The target is a glycosyltransferase family 8 protein from Megamonas funiformis.

Target sequence: MFENAVKNKINLSGNNKKSDFHIAFGISKTFTYPVGVLITSILENNKDMKINFHIFVDDKIEDKELNRFKELVEFYDTDIIIYEIDNSEFLNLDDREFTIAAYYRFAIPYQLKDITDKYLYIDADMILIKNGGGKELC

Starting minibinder sequence: QAERLADAIVEFLKSLSPDSTLSLDVFEGGEPVGVERFRSDSEDIEEDRKRMVEFLEKNLPAWAN

Here is the predicted structure of the unmutated complex.
């Protein structure tokens, strides 16, 4: 199930420069913009480090959001890899206290084991939801 | 380094809706070695920031330099 959950990878990595700093996210597609804001803030506050970002997202990332990540790689010294998950096997987990995207964290080790031994996973588990009709941005 | 990372994460957390939570999990060798959770509506954000910095320094020592 989790070992084969990733169906496509989009590698936006720029150059050959190596880094030991890896941050991973598992998100639904609606959180792509907020995660982009967080990544930008991290990069602005840590310009002296090369950080590799691994974004696990359900379905296909939209072209608009993909272009925003390409701009980050062009502007900052960072590498970004996007992993597109087929969540069809995860839909049977719907009686959980977490969103289905919370389960994407279990796919991450299979993809990162040949890249890094250590990483920080950030889960904005947003139940977010919401004050009365407030929009969830994540 | 951990302080600057924590600052960026805290600002993001504060931008979320009330009742949002954020989890930081550190994985090493494919295993979780540390987990902390934070709320967007925390009553003591400075204490949460300190706790976040301590967590990052403890579990990601290469980032503490």

Every structure and outcome described here is a computational prediction, and none is a measurement.

## Candidate 1

The binder receives isoleucine in place of Thr21, glycine in place of Asp25 and arginine in place of Pro61. Predicted affinity holds level, so the starting design remains the template, the best design so far.

On the binder's strand, Ile21 keeps a backbone hydrogen bond to target Asp125 and adds contact with target Ile127. Gly25, having no side chain, gives up a salt bridge to target Arg105, while Arg61 finds no steady partner. Gain and loss may cancel.

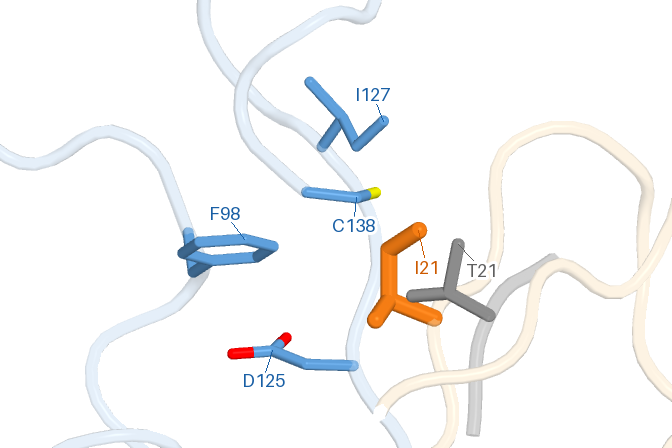
Isoleucine in place of Thr21 near target Asp125 and Ile127, with the old side chain gray, the new one orange and target residues blue. Throughout, dashed lines are the polar contacts of just the one model drawn; the discussion ignores those that don't recur across predictions.

## Candidate 2

This candidate has isoleucine in place of Thr21, glutamate in place of Asp25 and tryptophan in place of Phe27. Predicted affinity rises, and it becomes the template.

All three lie on the binder's strand. Phe27 lay against target Tyr119 and Tyr121; the larger tryptophan ring covers target Arg105, Pro109 and Tyr119, plausibly burying more surface. Glu25 preserves the salt bridge to Arg105, and Ile21 trades its backbone bond for contact with target Leu128. The credit cannot be divided here.

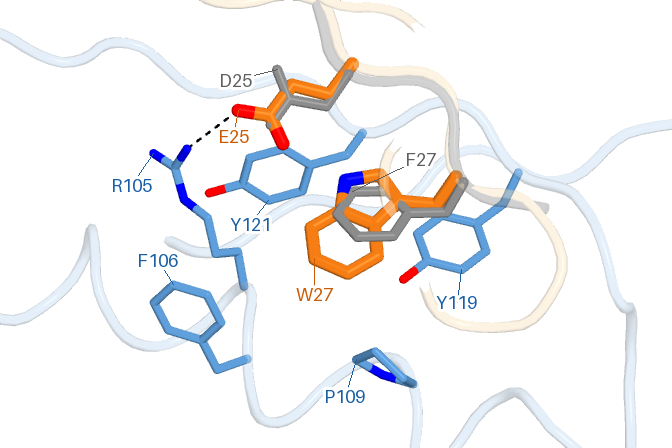
Tryptophan in place of Phe27 and glutamate in place of Asp25, with target Arg105, Pro109, Tyr119 and Tyr121.

## Candidate 3

With tryptophan in place of Phe12 and serine in place of Leu22, predicted affinity falls. The template stays.

From the binder's first helix, Phe12 rests against target Pro34, Leu38 and Ala124. Tryptophan keeps the latter two but meets Pro34 through a hydrogen bond to its backbone. Ser22 exchanges nonpolar contact with target Ile122 for a bond to the backbone of target Asp123. The new polar bonds may be poor compensation for lost hydrophobic packing.

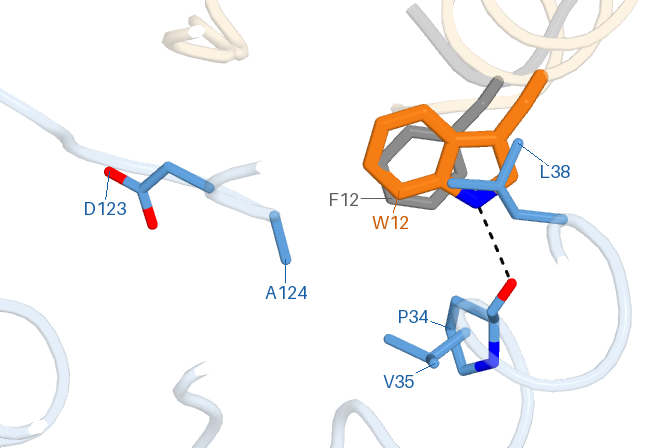
Tryptophan in place of Phe12, with target Pro34, Leu38 and Ala124.

## Candidate 4

Next come threonine in place of Ser23 and valine in place of Trp63. Predicted affinity rises, giving a new template.

Thr23 retains its backbone pairing with target Asp123 and adds a hydrogen bond to that residue; its branched side chain also suits a strand. In the binder's tail, Val63 still touches target Phe21 and Met49, though it no longer reaches target Ile51. The smaller residue may let the helix settle, since binder Leu5 now meets Phe21 too.

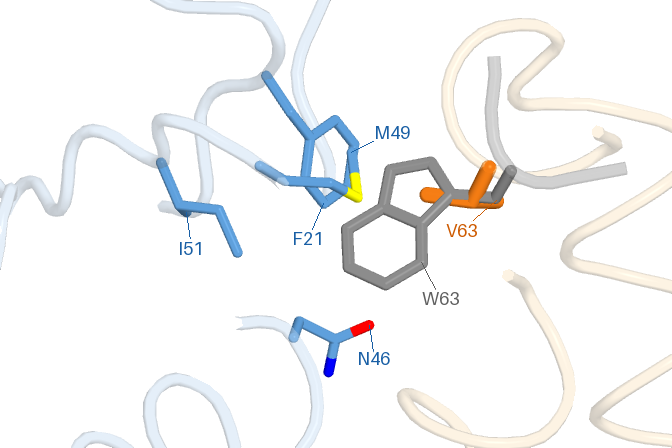
Valine in place of Trp63, with target Phe21, Met49 and Ile51.

## Candidate 5

Tyrosine in place of Leu5, phenylalanine in place of Leu22 and valine in place of Asn59 make predicted affinity fall sharply. None is kept.

Leu5 sits against target Phe21 and Ile42. Tyrosine leaves Phe21 and extends to target Asn46, Met49 and Ile51, while Phe22 gains target Leu38 and Ile122. Val59 meets Phe21 but drops a hydrogen bond to target Lys118. Elsewhere, binder Ile9 loses target Ile122 and binder Ile21 loses its backbone pairing, suggesting that the added bulk disturbs the fit.

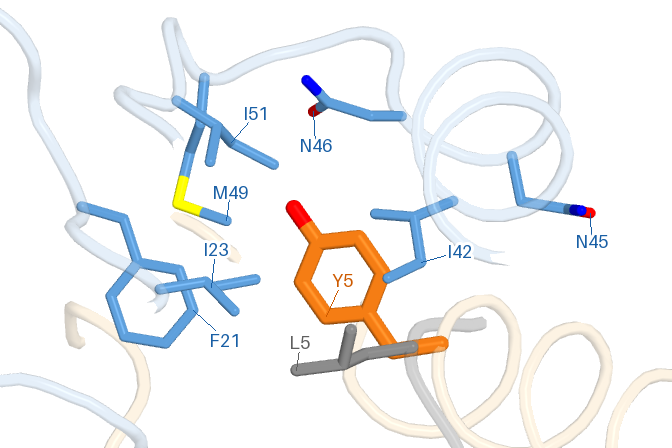
Tyrosine in place of Leu5, with target Phe21, Ile42, Asn46 and Met49.

## Candidate 6

Here the binder carries glutamine in place of Arg4, methionine in place of Glu28 and valine in place of Ala62. Predicted affinity barely moves, and the template stands.

Gln4 still touches target Asn45 but loses arginine's hydrogen bond there and its salt bridge to target Asp48. Met28 gives up both attraction to target Lys118 and repulsion from target Asp117. Val62 gains contact around target Phe21 and Met49. Either these salt bridges matter little or the other changes offset them.

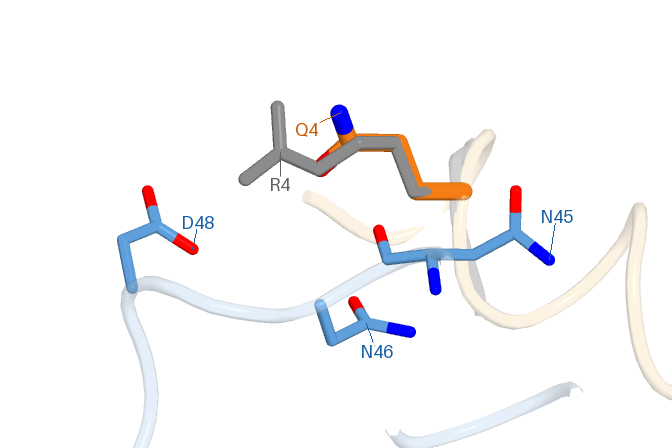
Glutamine in place of Arg4, with target Asn45 and Asp48.

## Candidate 7

The substitutions are alanine in place of Arg4 and tyrosine in place of Glu25. Predicted affinity falls steeply, and both are discarded.

Ala4 loses the polar links to target Asn45 and Asp48. Tyr25 hydrogen-bonds to target Arg105 but cannot replace the charge pairing, and binder Thr23 loses its extra bond to target Asp123. Since candidate 6 tolerates losing Arg4, suspicion leans toward the tyrosine, though neither substitution is tested alone.

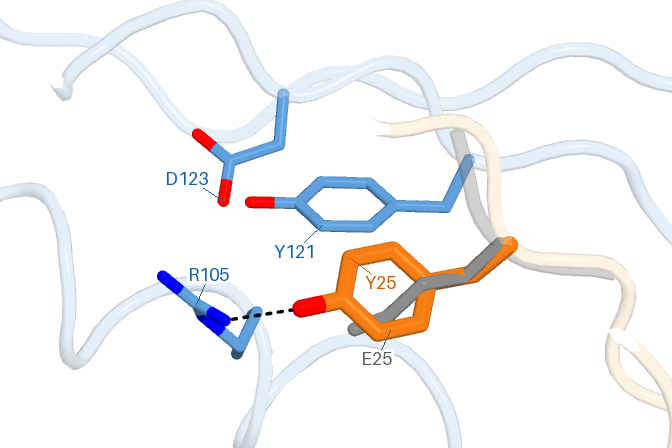
Tyrosine in place of Glu25, with target Arg105, Tyr121 and Asp123.

## Candidate 8

Given tyrosine in place of Arg4, aspartate in place of Glu25 and serine in place of Leu60, predicted affinity falls. The template is retained.

Tyr4 keeps only its contact with target Asn45. The shorter Asp25 misses target Arg105 here, although it formed that salt bridge in the starting design. Ser60 bonds to target Lys118 but abandons target Phe21 and Leu120, a nonpolar patch that probably suits leucine better.

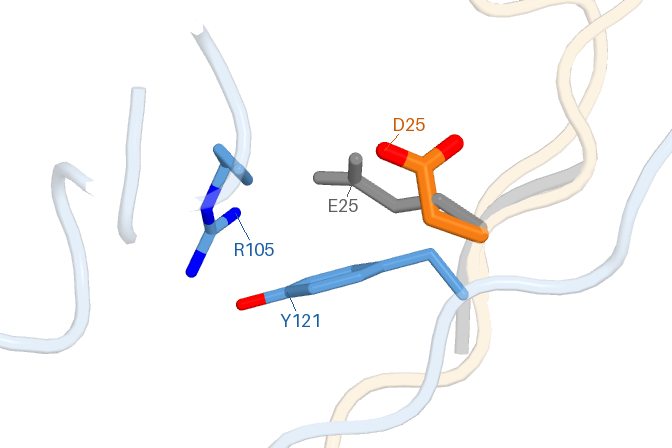
Aspartate in place of Glu25, with target Arg105 and Tyr121.

## Candidate 9

Proline in place of Ala8 is paired with methionine in place of Ala64. Predicted affinity rises, and both enter the template.

Ala8 touched target Ser41 and Ile42; the proline ring keeps both and adds target Asn45. Nearby, the backbone of binder Arg4 now bonds to target Asn45 and Asn46. Proline usually disrupts helices, but here it may shape the helix's start to fit the target. Met64, like the alanine before it, has no steady target contact.

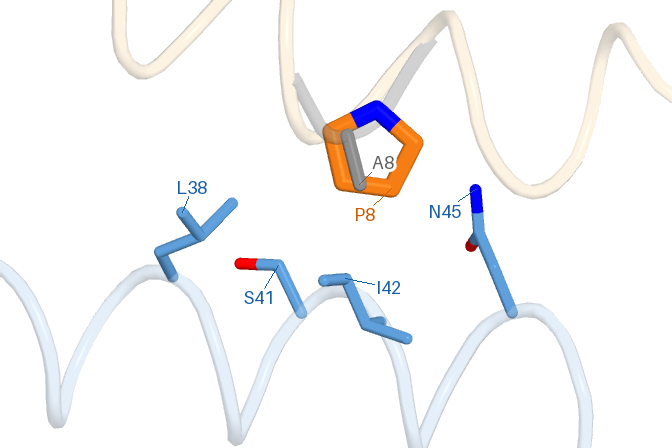
Proline in place of Ala8, with target Ser41, Ile42 and Asn45.

## Candidate 10

Two starting residues return, alanine in place of Pro8 and phenylalanine in place of Trp27. Predicted affinity falls a long way, so the template stays.

Ala8 loses target Asn45, and the backbone bonds from binder Arg4 disappear. Phe27 retreats from target Arg105 and Pro109 to Tyr119 and Tyr121. The fall is larger than the rise in candidate 9, which suggests that the tryptophan matters too.

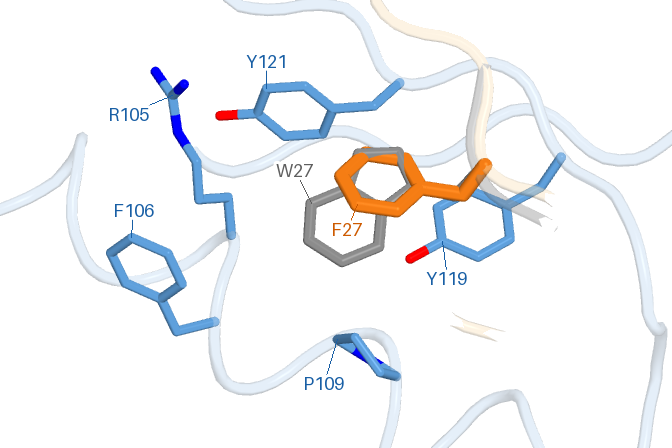
Phenylalanine in place of Trp27, with target Arg105, Pro109, Tyr119 and Tyr121.

## Candidate 11

Methionine in place of Leu24 and isoleucine in place of Leu60 leave predicted affinity about the same. Neither is adopted.

Met24 shifts from target Ile122 to target Leu120, while binder Leu22 takes up contact with Ile122. Ile60 keeps target Phe21 but leaves target Lys118. These sites appear to accept exchanges between similar hydrophobic residues.

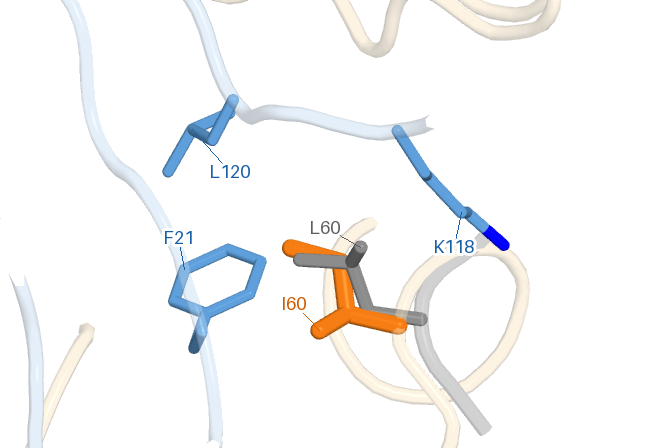
Isoleucine in place of Leu60, with target Phe21 and Lys118.

## Candidate 12

With methionine in place of Leu5 and glycine in place of Asp19, predicted affinity is essentially unchanged, and the template stands.

The flexible Met5 keeps target Phe21 and Ile42 and also reaches target Ile23. In the loop before the strand, Gly19 loses contact with target Met126 and a backbone bond to target Ile127. The two effects may balance.

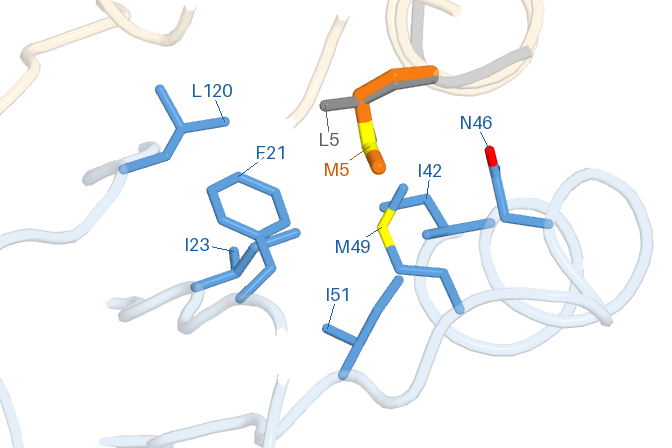
Methionine in place of Leu5, with target Phe21, Ile23 and Ile42.

## Candidate 13

This candidate has asparagine in place of Arg4, lysine in place of Pro8 and leucine in place of Ile21. Predicted affinity falls, and all three are dropped.

Asn4 only grazes target Asn45 and Asn46 and has no salt bridge, while Lys8 loses target Ile42. Leu21 keeps isoleucine's contacts and adds target Phe98, so the loss probably arises in the helix.

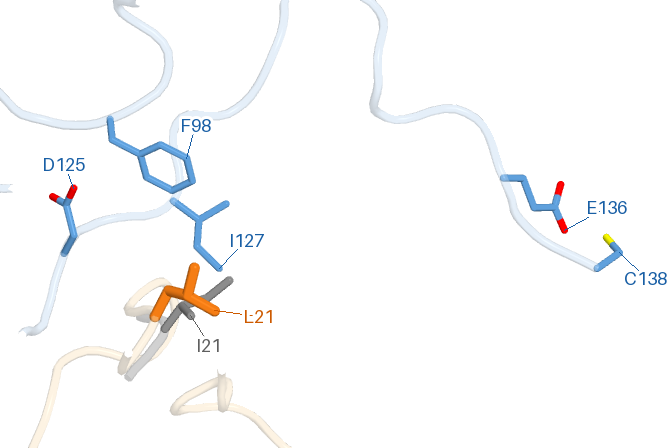
Leucine in place of Ile21, with target Phe98, Asp125 and Ile127.

## Candidate 14

Glycine in place of Leu5 comes with histidine in place of Leu24. Predicted affinity falls drastically, and the template is kept.

The complex cannot be modelled reliably, so the new contacts are unknown. Leu5 covered target Phe21 and Ile42, and Leu24 covered target Ile122. Removing one side chain and making the other polar plausibly weakens the hydrophobic support of both helix and strand.

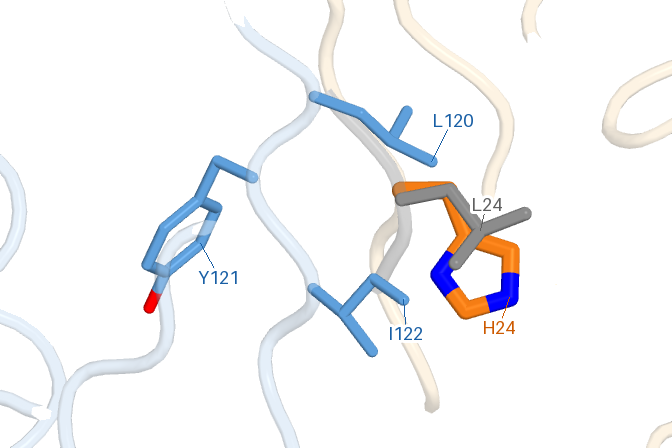
Histidine in place of Leu24, with target Leu120, Tyr121 and Ile122.

## Candidate 15

The binder takes phenylalanine in place of Pro8 and isoleucine in place of Leu16. Predicted affinity falls, and neither carries forward.

Like lysine, Phe8 touches target Ser41 and Asn45 but loses Ile42, and binder Arg4 loses its backbone bonds. A large side chain may hold the helix away from the target. In the following loop, Ile16 moves from target Ala124 to target Phe31.

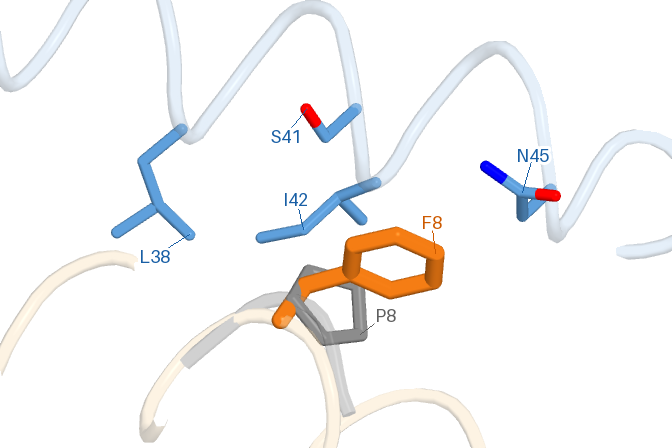
Phenylalanine in place of Pro8, with target Ser41, Ile42 and Asn45.

## Candidate 16

With proline in place of Glu25 and leucine in place of Phe55, predicted affinity falls heavily. The template remains.

Proline has neither a charge for target Arg105 nor an amide hydrogen for pairing with target Tyr121. Both links vanish and the binder shifts, taking binder Leu5 off target Ile42. Position 55, in the second helix, has little target contact either way, so broken strand pairing is the likelier cause.

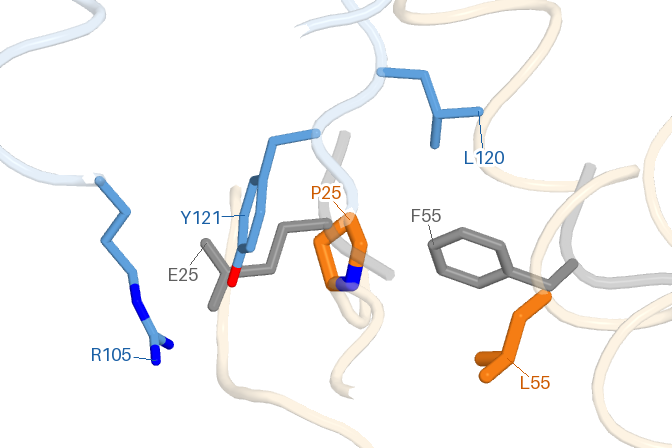
Proline in place of Glu25 and leucine in place of Phe55, with target Arg105, Leu120 and Tyr121.

## Candidate 17

Tryptophan in place of Ser17 and asparagine in place of Gly29 keep predicted affinity level. The template stays.

Both sit in loops. Trp17 gains target Met126 and Leu137, which serine scarcely reached, if at all. Asn29 keeps the backbone pairing with target Asp117 but loses glycine's additional bond to it. The added loop contact brings no evident net benefit.

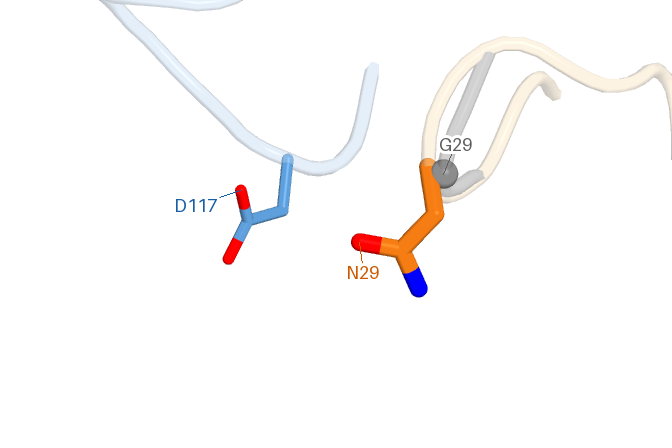
Asparagine in place of Gly29, with target Asp117.

## Candidate 18

The substitutions are phenylalanine in place of Pro8 and alanine in place of Pro61. Predicted affinity falls sharply, and both are discarded.

Phe8 again loses target Ile42, and binder Arg4 loses its backbone bonds and its salt bridge to target Asp48. Pro61 only brushed target Lys118, and alanine has no steady contact. Lost loop stiffness might deepen the fall, but the contacts do not settle this.

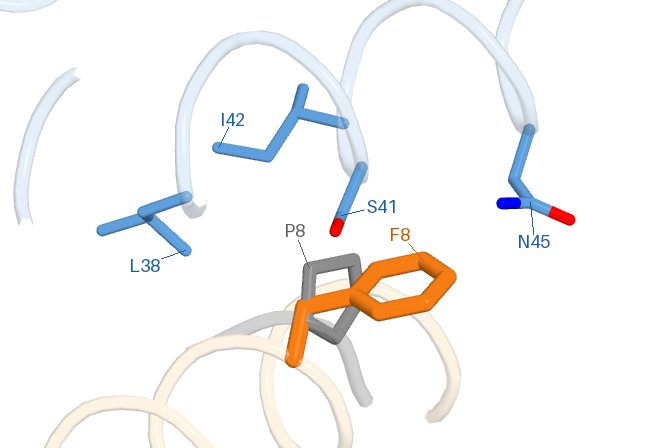
Phenylalanine in place of Pro8, with target Leu38, Ser41, Ile42 and Asn45.

## What the target wants

The best design is candidate 9, whose predicted affinity is far above that of the start. It carries the substituted residues Pro8, Ile21, Thr23, Glu25, Trp27, Val63 and Met64.

Final sequence: QAERLADPIVEFLKSLSPDSILTLEVWEGGEPVGVERFRSDSEDIEEDRKRMVEFLEKNLPAVMN

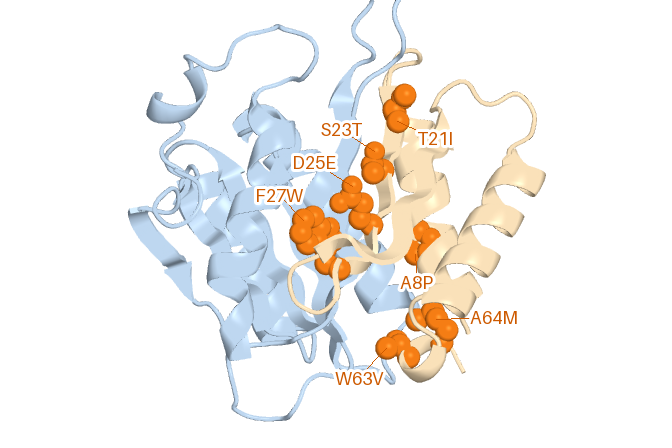
The final complex, with the target pale blue, the binder pale orange and side chains that differ from the start as orange spheres.

The predictions favor a binder strand paired along the target's backbone from Asp117 to Asp125. On it they favor a branched hydrophobic residue at 21, threonine at 23, leucine or methionine at 24, glutamate at 25 facing target Arg105, and tryptophan at 27 reaching target Pro109.

In the first helix, they favor leucine or methionine at 5, compact proline at 8 against target Ile42, and phenylalanine at 12 against target Leu38. Arg4 makes several polar links but appears replaceable in some combinations. Moderately sized nonpolar residues at binder positions 60 and 63 cover target Phe21.

Because substitutions are always tested together, individual preferences remain inferences. The predictions argue against large side chains at 8, glycine or tyrosine at 5, proline or tyrosine at 25, and polar residues at the hydrophobic positions 22, 24 and 60.